# Designing a nanobody against head decoration protein D

The target is bacteriophage lambda head decoration protein D, from Brevibacillus.

Target sequence: MLTQDRNTKQMATADRLILPIAANTVIYQGGLVAINAAGEAVPAAATAGLKVAGRAEAHVDNRYSGTGENSIAVGRGIFLYRNSTANPVTAAQLLEDCFVEDDETVRVSTAGTNIRAGKVISLDAKGVWVEIR

Starting nanobody, numbered sequentially along the chain: QVQLVESGGGLVQAGGSLRLSCAASGLTFSIYLVGWFRQAPGKEREFVAAILKSGSTLYADSVKGRFTISRDNSKNTQYLQMNSLKPEDTAVYYCAAVTIRYGGYPTADTYWGQGTQVTVSS

Modelled complex:
């Protein structure tokens, strides 16, 4: 039982990740970031084995560098990404999943590879509000 | 505890009208989005209509021009006016509300009502 105050440490918040960046890779601030099978951050794409991690909080250039020479802070939250022209998210997907088209664009599922981006919270003329947790 | 309570469902002849209401209680945050979804027997739940905090409205194509969503923020109540009803509109209608929490990173909390039956006879 405590008899005085204690400095109870907290972990870094669960809303942010620090990830090593894959070799020869650029990650742009605000871009959608995924983790590959090796645990490295890459720009999100419709590529089998990727898992979306969140939004890039900085621009980091890891070209001509090895894995892990640079790292990226990735944030979780609700973010506005572009809506696909070819496979648009519509109101039918409100409160359902949307999928990665590229590192700035989300879409509905297709017959090809579907990498979950997050939950559709809202739509507007500028794009899709996506919750990434 | 947040609760959503639907009312206004029932039996109506094709071409008729119904007004659904959804009253929210137990909310301590602003509602970001309120909406209606429906599920007919043997089918997946489908989106019907939503109204955002901004006042912007969204409608499924199948109901545009016939249904109107509105809300009264002073009563924490949203309404779905359903006109020119068709037998295809027969379903259980569910109210939904989305709130945003800002403790740490933003998260969306989604609340569902228990549903109200709408039956449109031919």
């Amino acid at each position: 039982m405590l008899t005085q105050d204690r400095n109870t440490k907290q972990m870094a918040t669960a809303d942010r990740l620090i990830l090593p960046i894959a070799a020869n890779t650029v990650i742009y601030q605000g871009g959608l970031v995924a983790i590959n099978a090796a645990g490295e951050a890459v720009p999100a794409a419709a590529t089998a084995g990727l898992k979306v991690a969140g939004r890039a909080e900085a621009h980091v250039d890891n070209r001509y560098s090895g894995t892990g020479e640079n790292s990226i802070a990735v944030g979780r939250g609700i973010f506005l990404y572009r809506n696909s022209t070819a496979n648009p998210v519509t109101a039918a997907q409100l409160l359902e999943d949307c999928f990665v088209e590229d590192d700035e664009t989300v879409r509905v599922s297709t017959a090809g590879t579907n990498i979950r981006a997050g939950k559709v919270i809202s739509l507007d003329a500028k794009g899709v509000w996506v919750e990434i947790r | 505890q947040v609760q959503l309570v639907e009312s206004g469902g029932g039996l109506v002849q094709a071409g008729g009208s119904l007004r659904l209401s959804c009253a929210a209680s137990g909310l301590t945050f602003s509602i970001y989005l309120v909406g209606w979804f429906r599920q007919a027997p043997g089918k997946e739940r489908e989106f019907v209509a939503a109204i955002l905090k901004s006042g912007s409205t969204l409608y499924a194509d199948s109901v545009k021009g016939r249904f109107t969503i509105s809300r009264d923020n002073s009563k924490n109540t949203q309404y779905l006016q359903m006109n020119s009803l068709k037998p295809e509109d027969t379903a259980v209608y569910y109210c939904a509300a989305v709130t945003i929490r800002y403790g740490g990173y933003p998260t969306a909390d989604t609340y569902w009502g228990q549903g109200t039956q709408v039956t449109v006879s031919s």

Every structure and effect on binding here is a computed estimate, presumably sensible but never measured.

## L52V

What happens when the binder's Leu52, in CDR2, shrinks to valine?

Prediction: Computed binding goes up. Both side chains only graze the target's Ser122, and the binder's Tyr32 loses its hydrogen bond to that serine, so the contacts do not explain the gain. This variant becomes the incumbent, the design on which further changes are made.

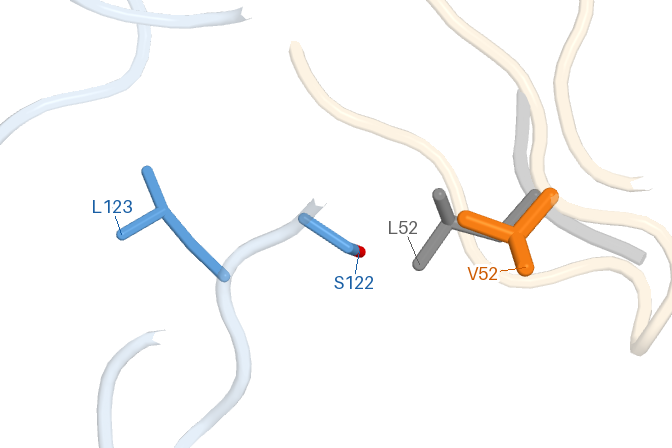
L52V beside target Ser122 and Leu123, with the old side chain gray, the new one orange and target residues blue. In every panel, a dashed line is a polar contact in that particular model; the text goes by what most predictions agree on, which may be fewer bonds.

## P106Y

How does tyrosine fare in place of the binder's Pro106, in CDR3?

Prediction: The variant is predicted to bind better and takes over as incumbent. Both residues rest against the target's Ile78, and the backbone of binder Ala108 gains a hydrogen bond to target Arg133. The aromatic ring may cover the hydrophobic isoleucine better, or removing proline may let the loop settle differently.

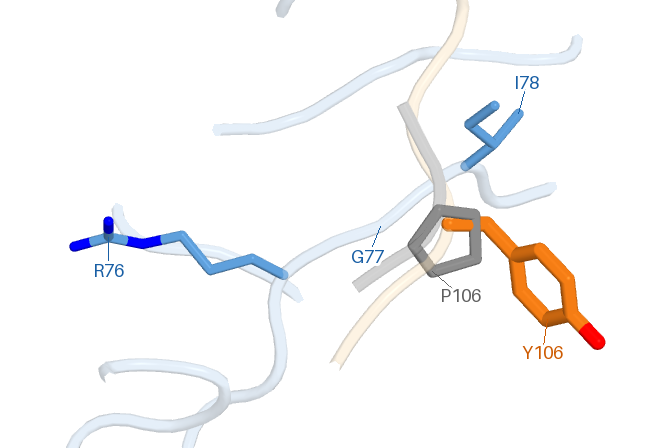
P106Y with target Arg76, Gly77 and Ile78.

## Y32F + L58Y + Y102G

What comes of making one change in each CDR?

Prediction: Predicted affinity falls sharply, and the incumbent stays. In the incumbent, Tyr32 lies against target Ile121 and Ser122, again hydrogen bonding to the serine. Binder Leu58 brushes target Ala91 and Leu123, while binder Tyr102 has no lasting contact. The variant cannot be placed reliably on the target, so its contacts are unknown. Glycine might loosen CDR3, but no change is tested alone.

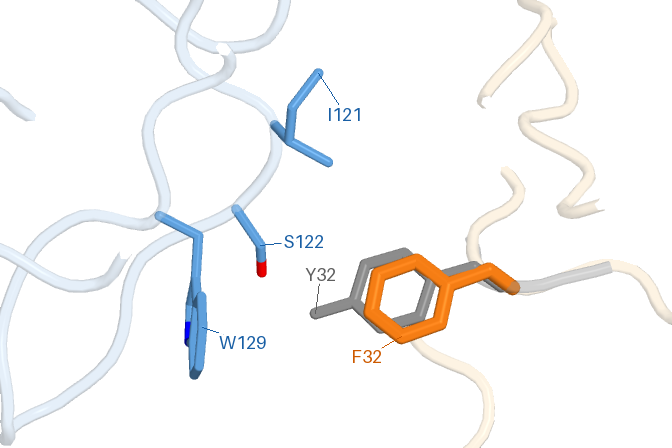
Y32F overlaid on the earlier pose, with target Ile121, Ser122 and Trp129.

## V52L + Y105R + Y106P

Suppose the binder's Tyr105 becomes arginine while positions 52 and 106 revert. What follows?

Prediction: This is a far poorer predicted binder. Tyr105 lies against target Asp15, Arg76 and Gly77, whereas arginine keeps only the first two. The binder's Pro106 merely skims target Gly77 and Ile78, although its Leu58 now meets target Ala91. Undoing two gains probably contributes, so arginine cannot take all the blame.

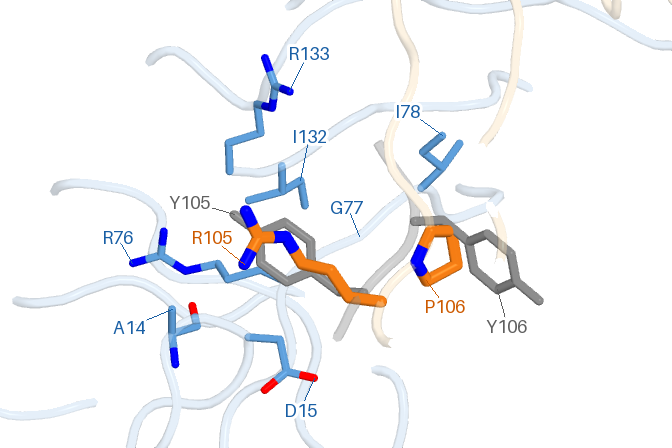
Y105R + Y106P near target Asp15, Arg76, Gly77, Ile78 and Arg133.

## Y32F + Y105R + Y106P

What if the same CDR3 changes come with phenylalanine at binder position 32?

Prediction: Computed binding goes down steeply. Phe32 stays against target Ile121 and Ser122 without the hydrogen bond, and binder Pro106 still meets target Ile78. Binder Arg105 sits close to the target's Arg133, which loses its bond to the backbone of binder Ala108. Repulsion between the two positive charges plausibly adds to the loss.

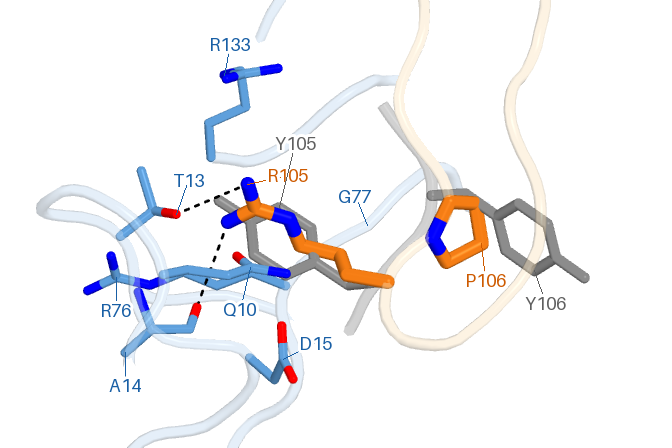
Y105R + Y106P with target Asp15, Arg76, Gly77 and Arg133 among the neighbours.

## Y32H + L33D + G104K

How does the interface respond to more polar residues in CDR1 and CDR3?

Prediction: The variant is predicted to bind much worse, and no dependable complex emerges. In the incumbent, Tyr32 covers target Ile121 and Ser122, Leu33 meets target Leu94, and Gly104 grazes target Asp15. An aspartate beside leucine would be costly to bury, though any of the three changes could be responsible.

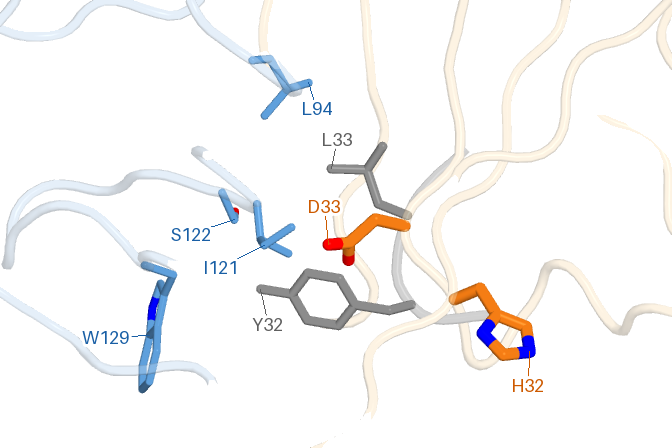
Y32H + L33D overlaid on the earlier pose, with target Leu94, Ile121, Ser122 and Trp129.

## Y106N

What does a small amide do in place of the binder's Tyr106?

Prediction: Predicted affinity falls a long way. Asparagine contacts target Gly77 instead of Ile78, and the binder's neighbouring Tyr105 loses its hold on target Arg76 and Gly77. Merely avoiding proline is therefore not enough. The tyrosine ring probably both covers Ile78 and helps position its neighbour.

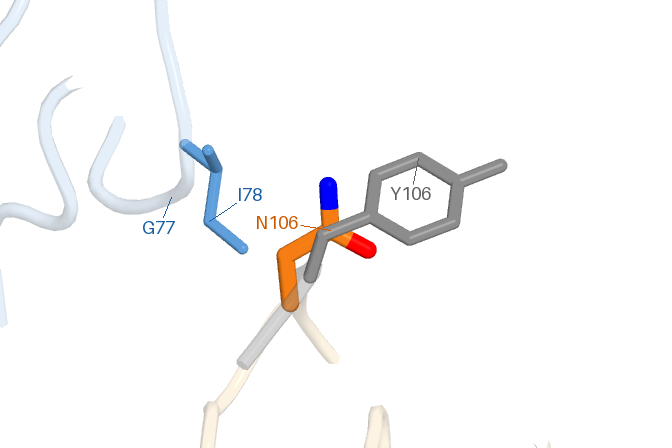
Y106N with target Gly77 and Ile78.

## T110I

What is the effect of isoleucine at the binder's Thr110, late in CDR3?

Prediction: Computed binding is about level, and the incumbent stays. Threonine only brushes target Leu95 and Lys119, while isoleucine fits snugly against both. A hydrophobic side chain suits leucine and the carbon stem of lysine, yet closer contact brings no clear benefit here.

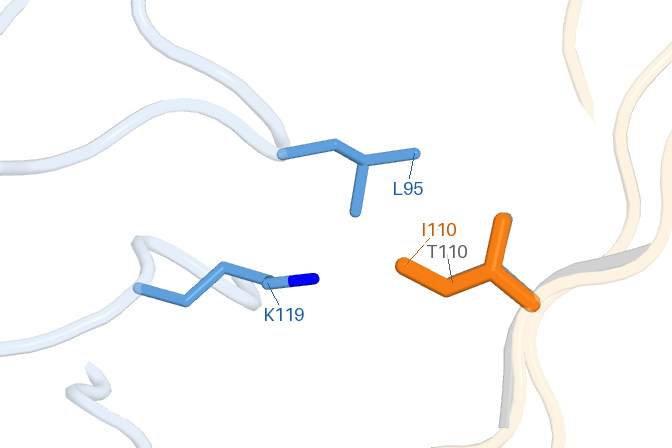
T110I with target Leu95 and Lys119.

## I100W + G104A + Y105W

What happens when three CDR3 residues all grow?

Prediction: The result is a much poorer predicted binder, with no trustworthy placement. In the incumbent, Ile100 meets target Ile78, Gly104 skims target Asp15, and Tyr105 spans target Asp15, Arg76 and Gly77. Two tryptophans may crowd this surface, or alanine may restrict a bend that glycine allows.

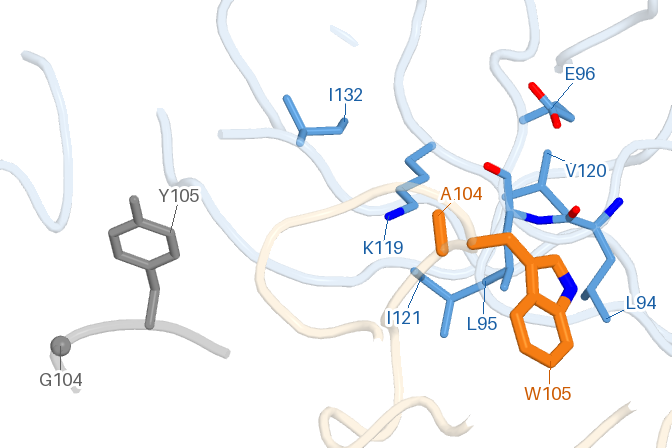
G104A + Y105W overlaid on the earlier pose, with target residues including Leu94, Leu95, Lys119 and Ile121.

## Y32Q + Y59L + A108L

And if the binder trades away two tyrosines and enlarges Ala108?

Prediction: Computed binding goes far down, leaving the complex uncertain. Glutamine removes the ring that lay on target Ile121 and Ser122, while binder Tyr59 had only slight contact with target Ala91. The incumbent's Ala108 nestles against target Ile121, its backbone hydrogen bonded to target Glu131 and Arg133. Leucine might push that backbone away, but its effect is not isolated.

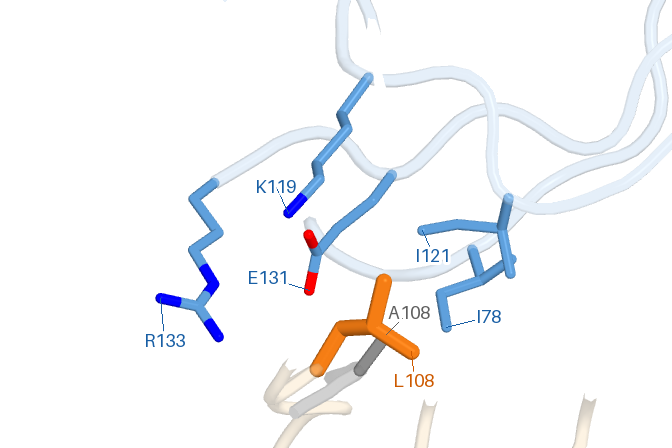
A108L overlaid on the earlier pose, with target Ile78, Lys119, Ile121, Glu131 and Arg133.

## Y105H + Y106K + D109E

What follows from replacing the paired CDR3 tyrosines and lengthening the binder's Asp109?

Prediction: Predicted affinity falls heavily, and the variant finds no convincing position. The tyrosines had covered target Asp15 and Arg76 through Ile78, whereas Asp109 hardly reached target Arg133. Losing both broad rings seems the likelier cause.

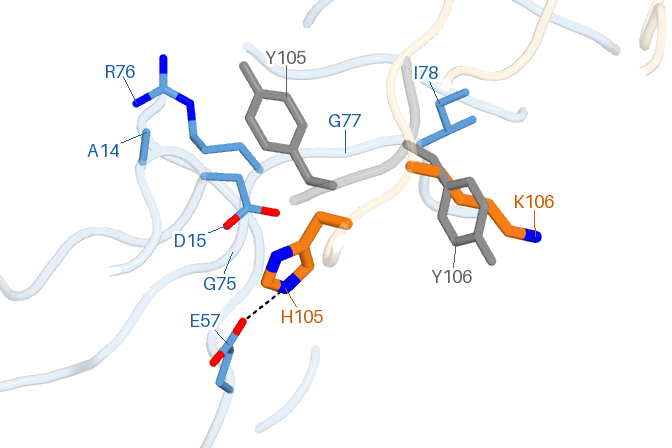
Y105H + Y106K near target Asp15, Arg76, Gly77 and Ile78.

## Y32F + L58Y + Y106P

How do binder Phe32 and Tyr58 fare alongside proline at 106?

Prediction: The variant is predicted to bind worse. Tyr58 presses on target Ala91 and Leu123, which leucine only grazed, and hydrogen bonds to the Leu123 backbone. The other two positions keep their packing partners, but the hydrogen bonds to target Ser122 and Arg133 disappear. One new bond does not guarantee a net gain. Y32F + L58Y did far worse with Y102G, which casts suspicion on that glycine.

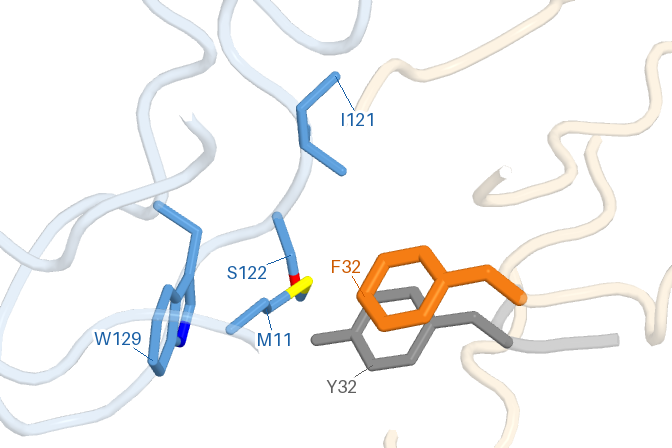
Y32F with target Met11, Ile121, Ser122 and Trp129.

## T110E

What does a negative charge do at binder position 110?

Prediction: Computed binding goes down drastically, with no reliable complex to inspect. Threonine lightly touched target Leu95 and Lys119. Glutamate could in principle pair with the lysine, but burying a charge beside the leucine may cost more, which fits the tolerance for isoleucine here.

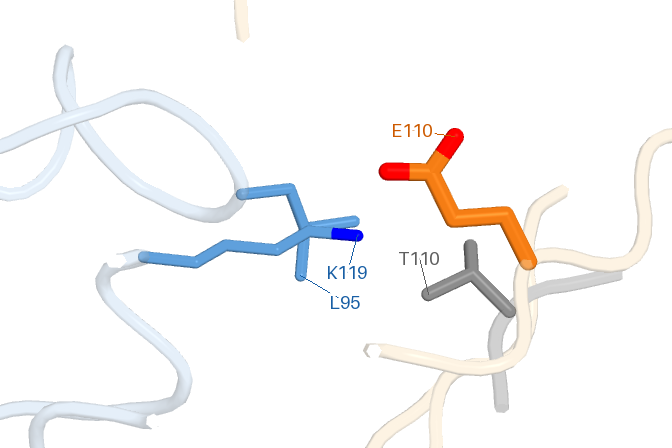
T110E overlaid on the earlier pose, with target Leu95 and Lys119.

## L33W + I100L + G104R

What if CDR1 takes a tryptophan while CDR3 takes leucine and arginine?

Prediction: This variant is predicted to bind far worse. Binder residue 33 moves from target Leu94 to Leu95 and hydrogen bonds to the backbone of target Ile121. Binder Leu100 keeps only a faint contact with target Ile78, and binder Arg104 grazes target Thr13 rather than Asp15. The new contacts apparently fail to repay the lost hydrophobic fit.

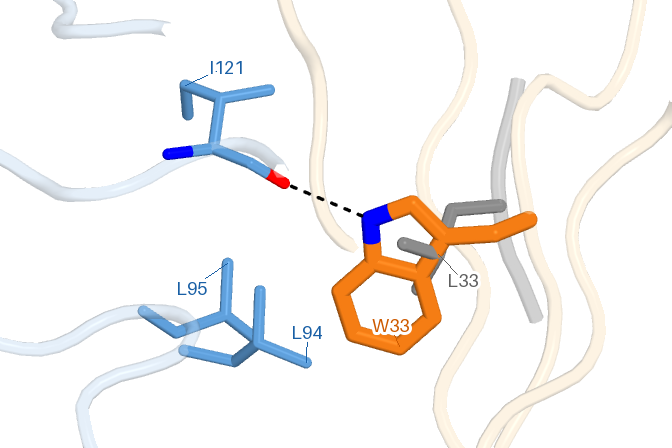
L33W with target Leu94, Leu95 and Ile121.

## S30R + Y32F + T110I

How do two CDR1 changes combine with isoleucine at binder position 110?

Prediction: Predicted affinity rises, and all three changes pass into the new incumbent. Binder Arg30, like the serine before it, makes no persistent contact. Phe32 retains target Ile121 and Ser122 without a hydrogen bond, and Ile110 closes in on target Leu95 and Lys119. T110I alone was neutral and the others are never isolated, so the credit belongs to the combination.

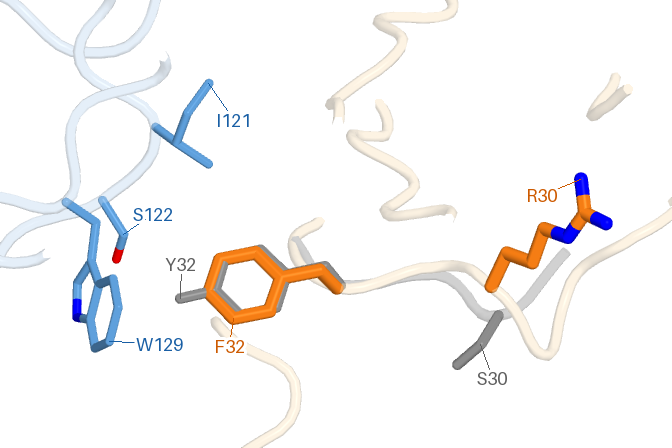
S30R + Y32F with target Ile121, Ser122 and Trp129.

## Y106P

What happens when proline alone returns to binder position 106?

Prediction: Computed binding goes down, so tyrosine stays. Both residues contact target Ile78, and that alone cannot explain the difference. The result agrees with P106Y and suggests that the larger ring fits this patch better.

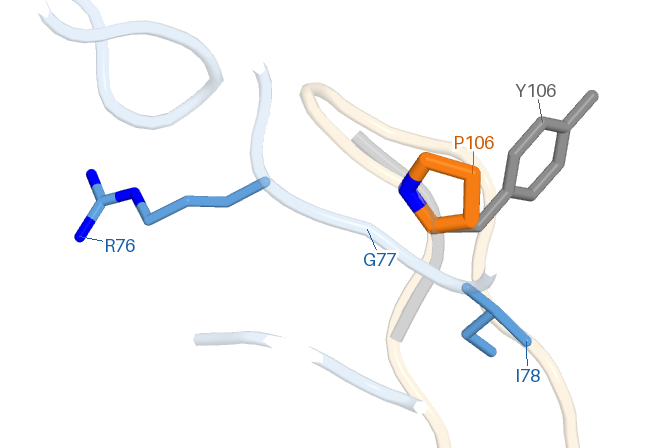
Y106P with target Arg76, Gly77 and Ile78.

## F32L + L33I + L58K

What comes of reshaping two hydrophobic CDR1 residues and charging one in CDR2?

Prediction: It is a far poorer predicted binder, without a credible docking position. The incumbent's Phe32 covers target Ile121 and Ser122, while its Leu33 and Leu58 both meet target Leu94. Altered shapes and a new charge probably disturb this largely hydrophobic patch.

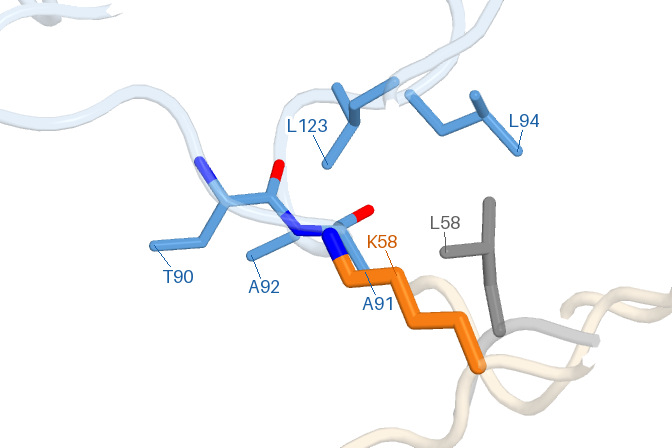
L58K overlaid on the earlier pose, with target residues including Ala91, Leu94 and Leu123.

## S54D

How does aspartate fare at the binder's Ser54, in CDR2?

Prediction: Predicted affinity is essentially unchanged, and the incumbent keeps serine. Neither residue holds a contact with the target, so the charge probably stays in water.

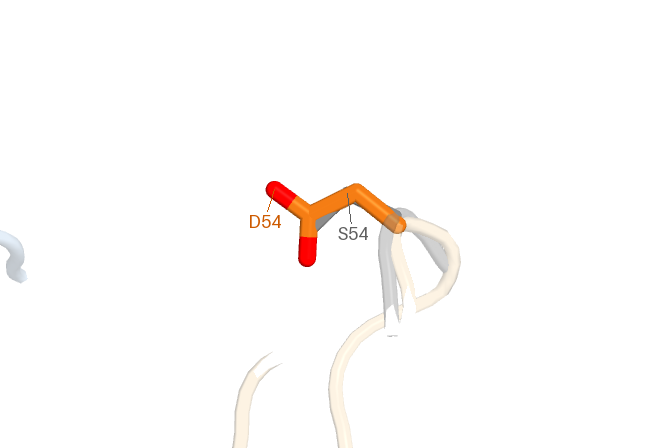
S54D, with no target residue near enough to draw.

## The final design and what this target wants

The best design carries S30R + Y32F + L52V + P106Y + T110I. It is predicted to bind far better than the starting nanobody, and its interface is modelled with confidence.

Final sequence: QVQLVESGGGLVQAGGSLRLSCAASGLTFRIFLVGWFRQAPGKEREFVAAIVKSGSTLYADSVKGRFTISRDNSKNTQYLQMNSLKPEDTAVYYCAAVTIRYGGYYTADIYWGQGTQVTVSS

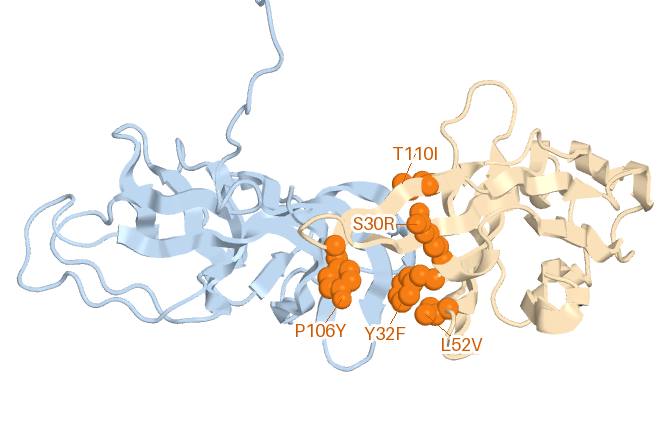
The final complex, with the target pale blue, the binder pale orange and side chains that differ from the start as orange spheres.

The predictions favor hydrophobic cover for the target's Leu94 and Leu95. Binder Leu33, Phe47 and Leu58 meet the first, and binder Phe37, Val98, Ile110 and Trp112 meet the second. Val98 and the framework aromatics are never varied, so their roles rest on modelled contacts alone.

In CDR3, the clearest preference is for tyrosine at 106, against target Ile78, over proline or asparagine. Combined changes also suggest keeping binder Tyr105 across target Asp15, Arg76, Gly77 and Arg133, and a small residue at 108, whose backbone bonds to target Glu131 and Arg133. At binder position 32, phenylalanine or tyrosine suits target Ile121 and Ser122, and the hydroxyl appears dispensable. Valine is favored over leucine at 52, for no evident reason.

The predictions argue against glutamate at binder position 110. Less certainly, because the changes come in groups, they disfavor charges at 33 and 58, arginine at 105, glycine at 102, and extra bulk at 33, 100, 104 or 108.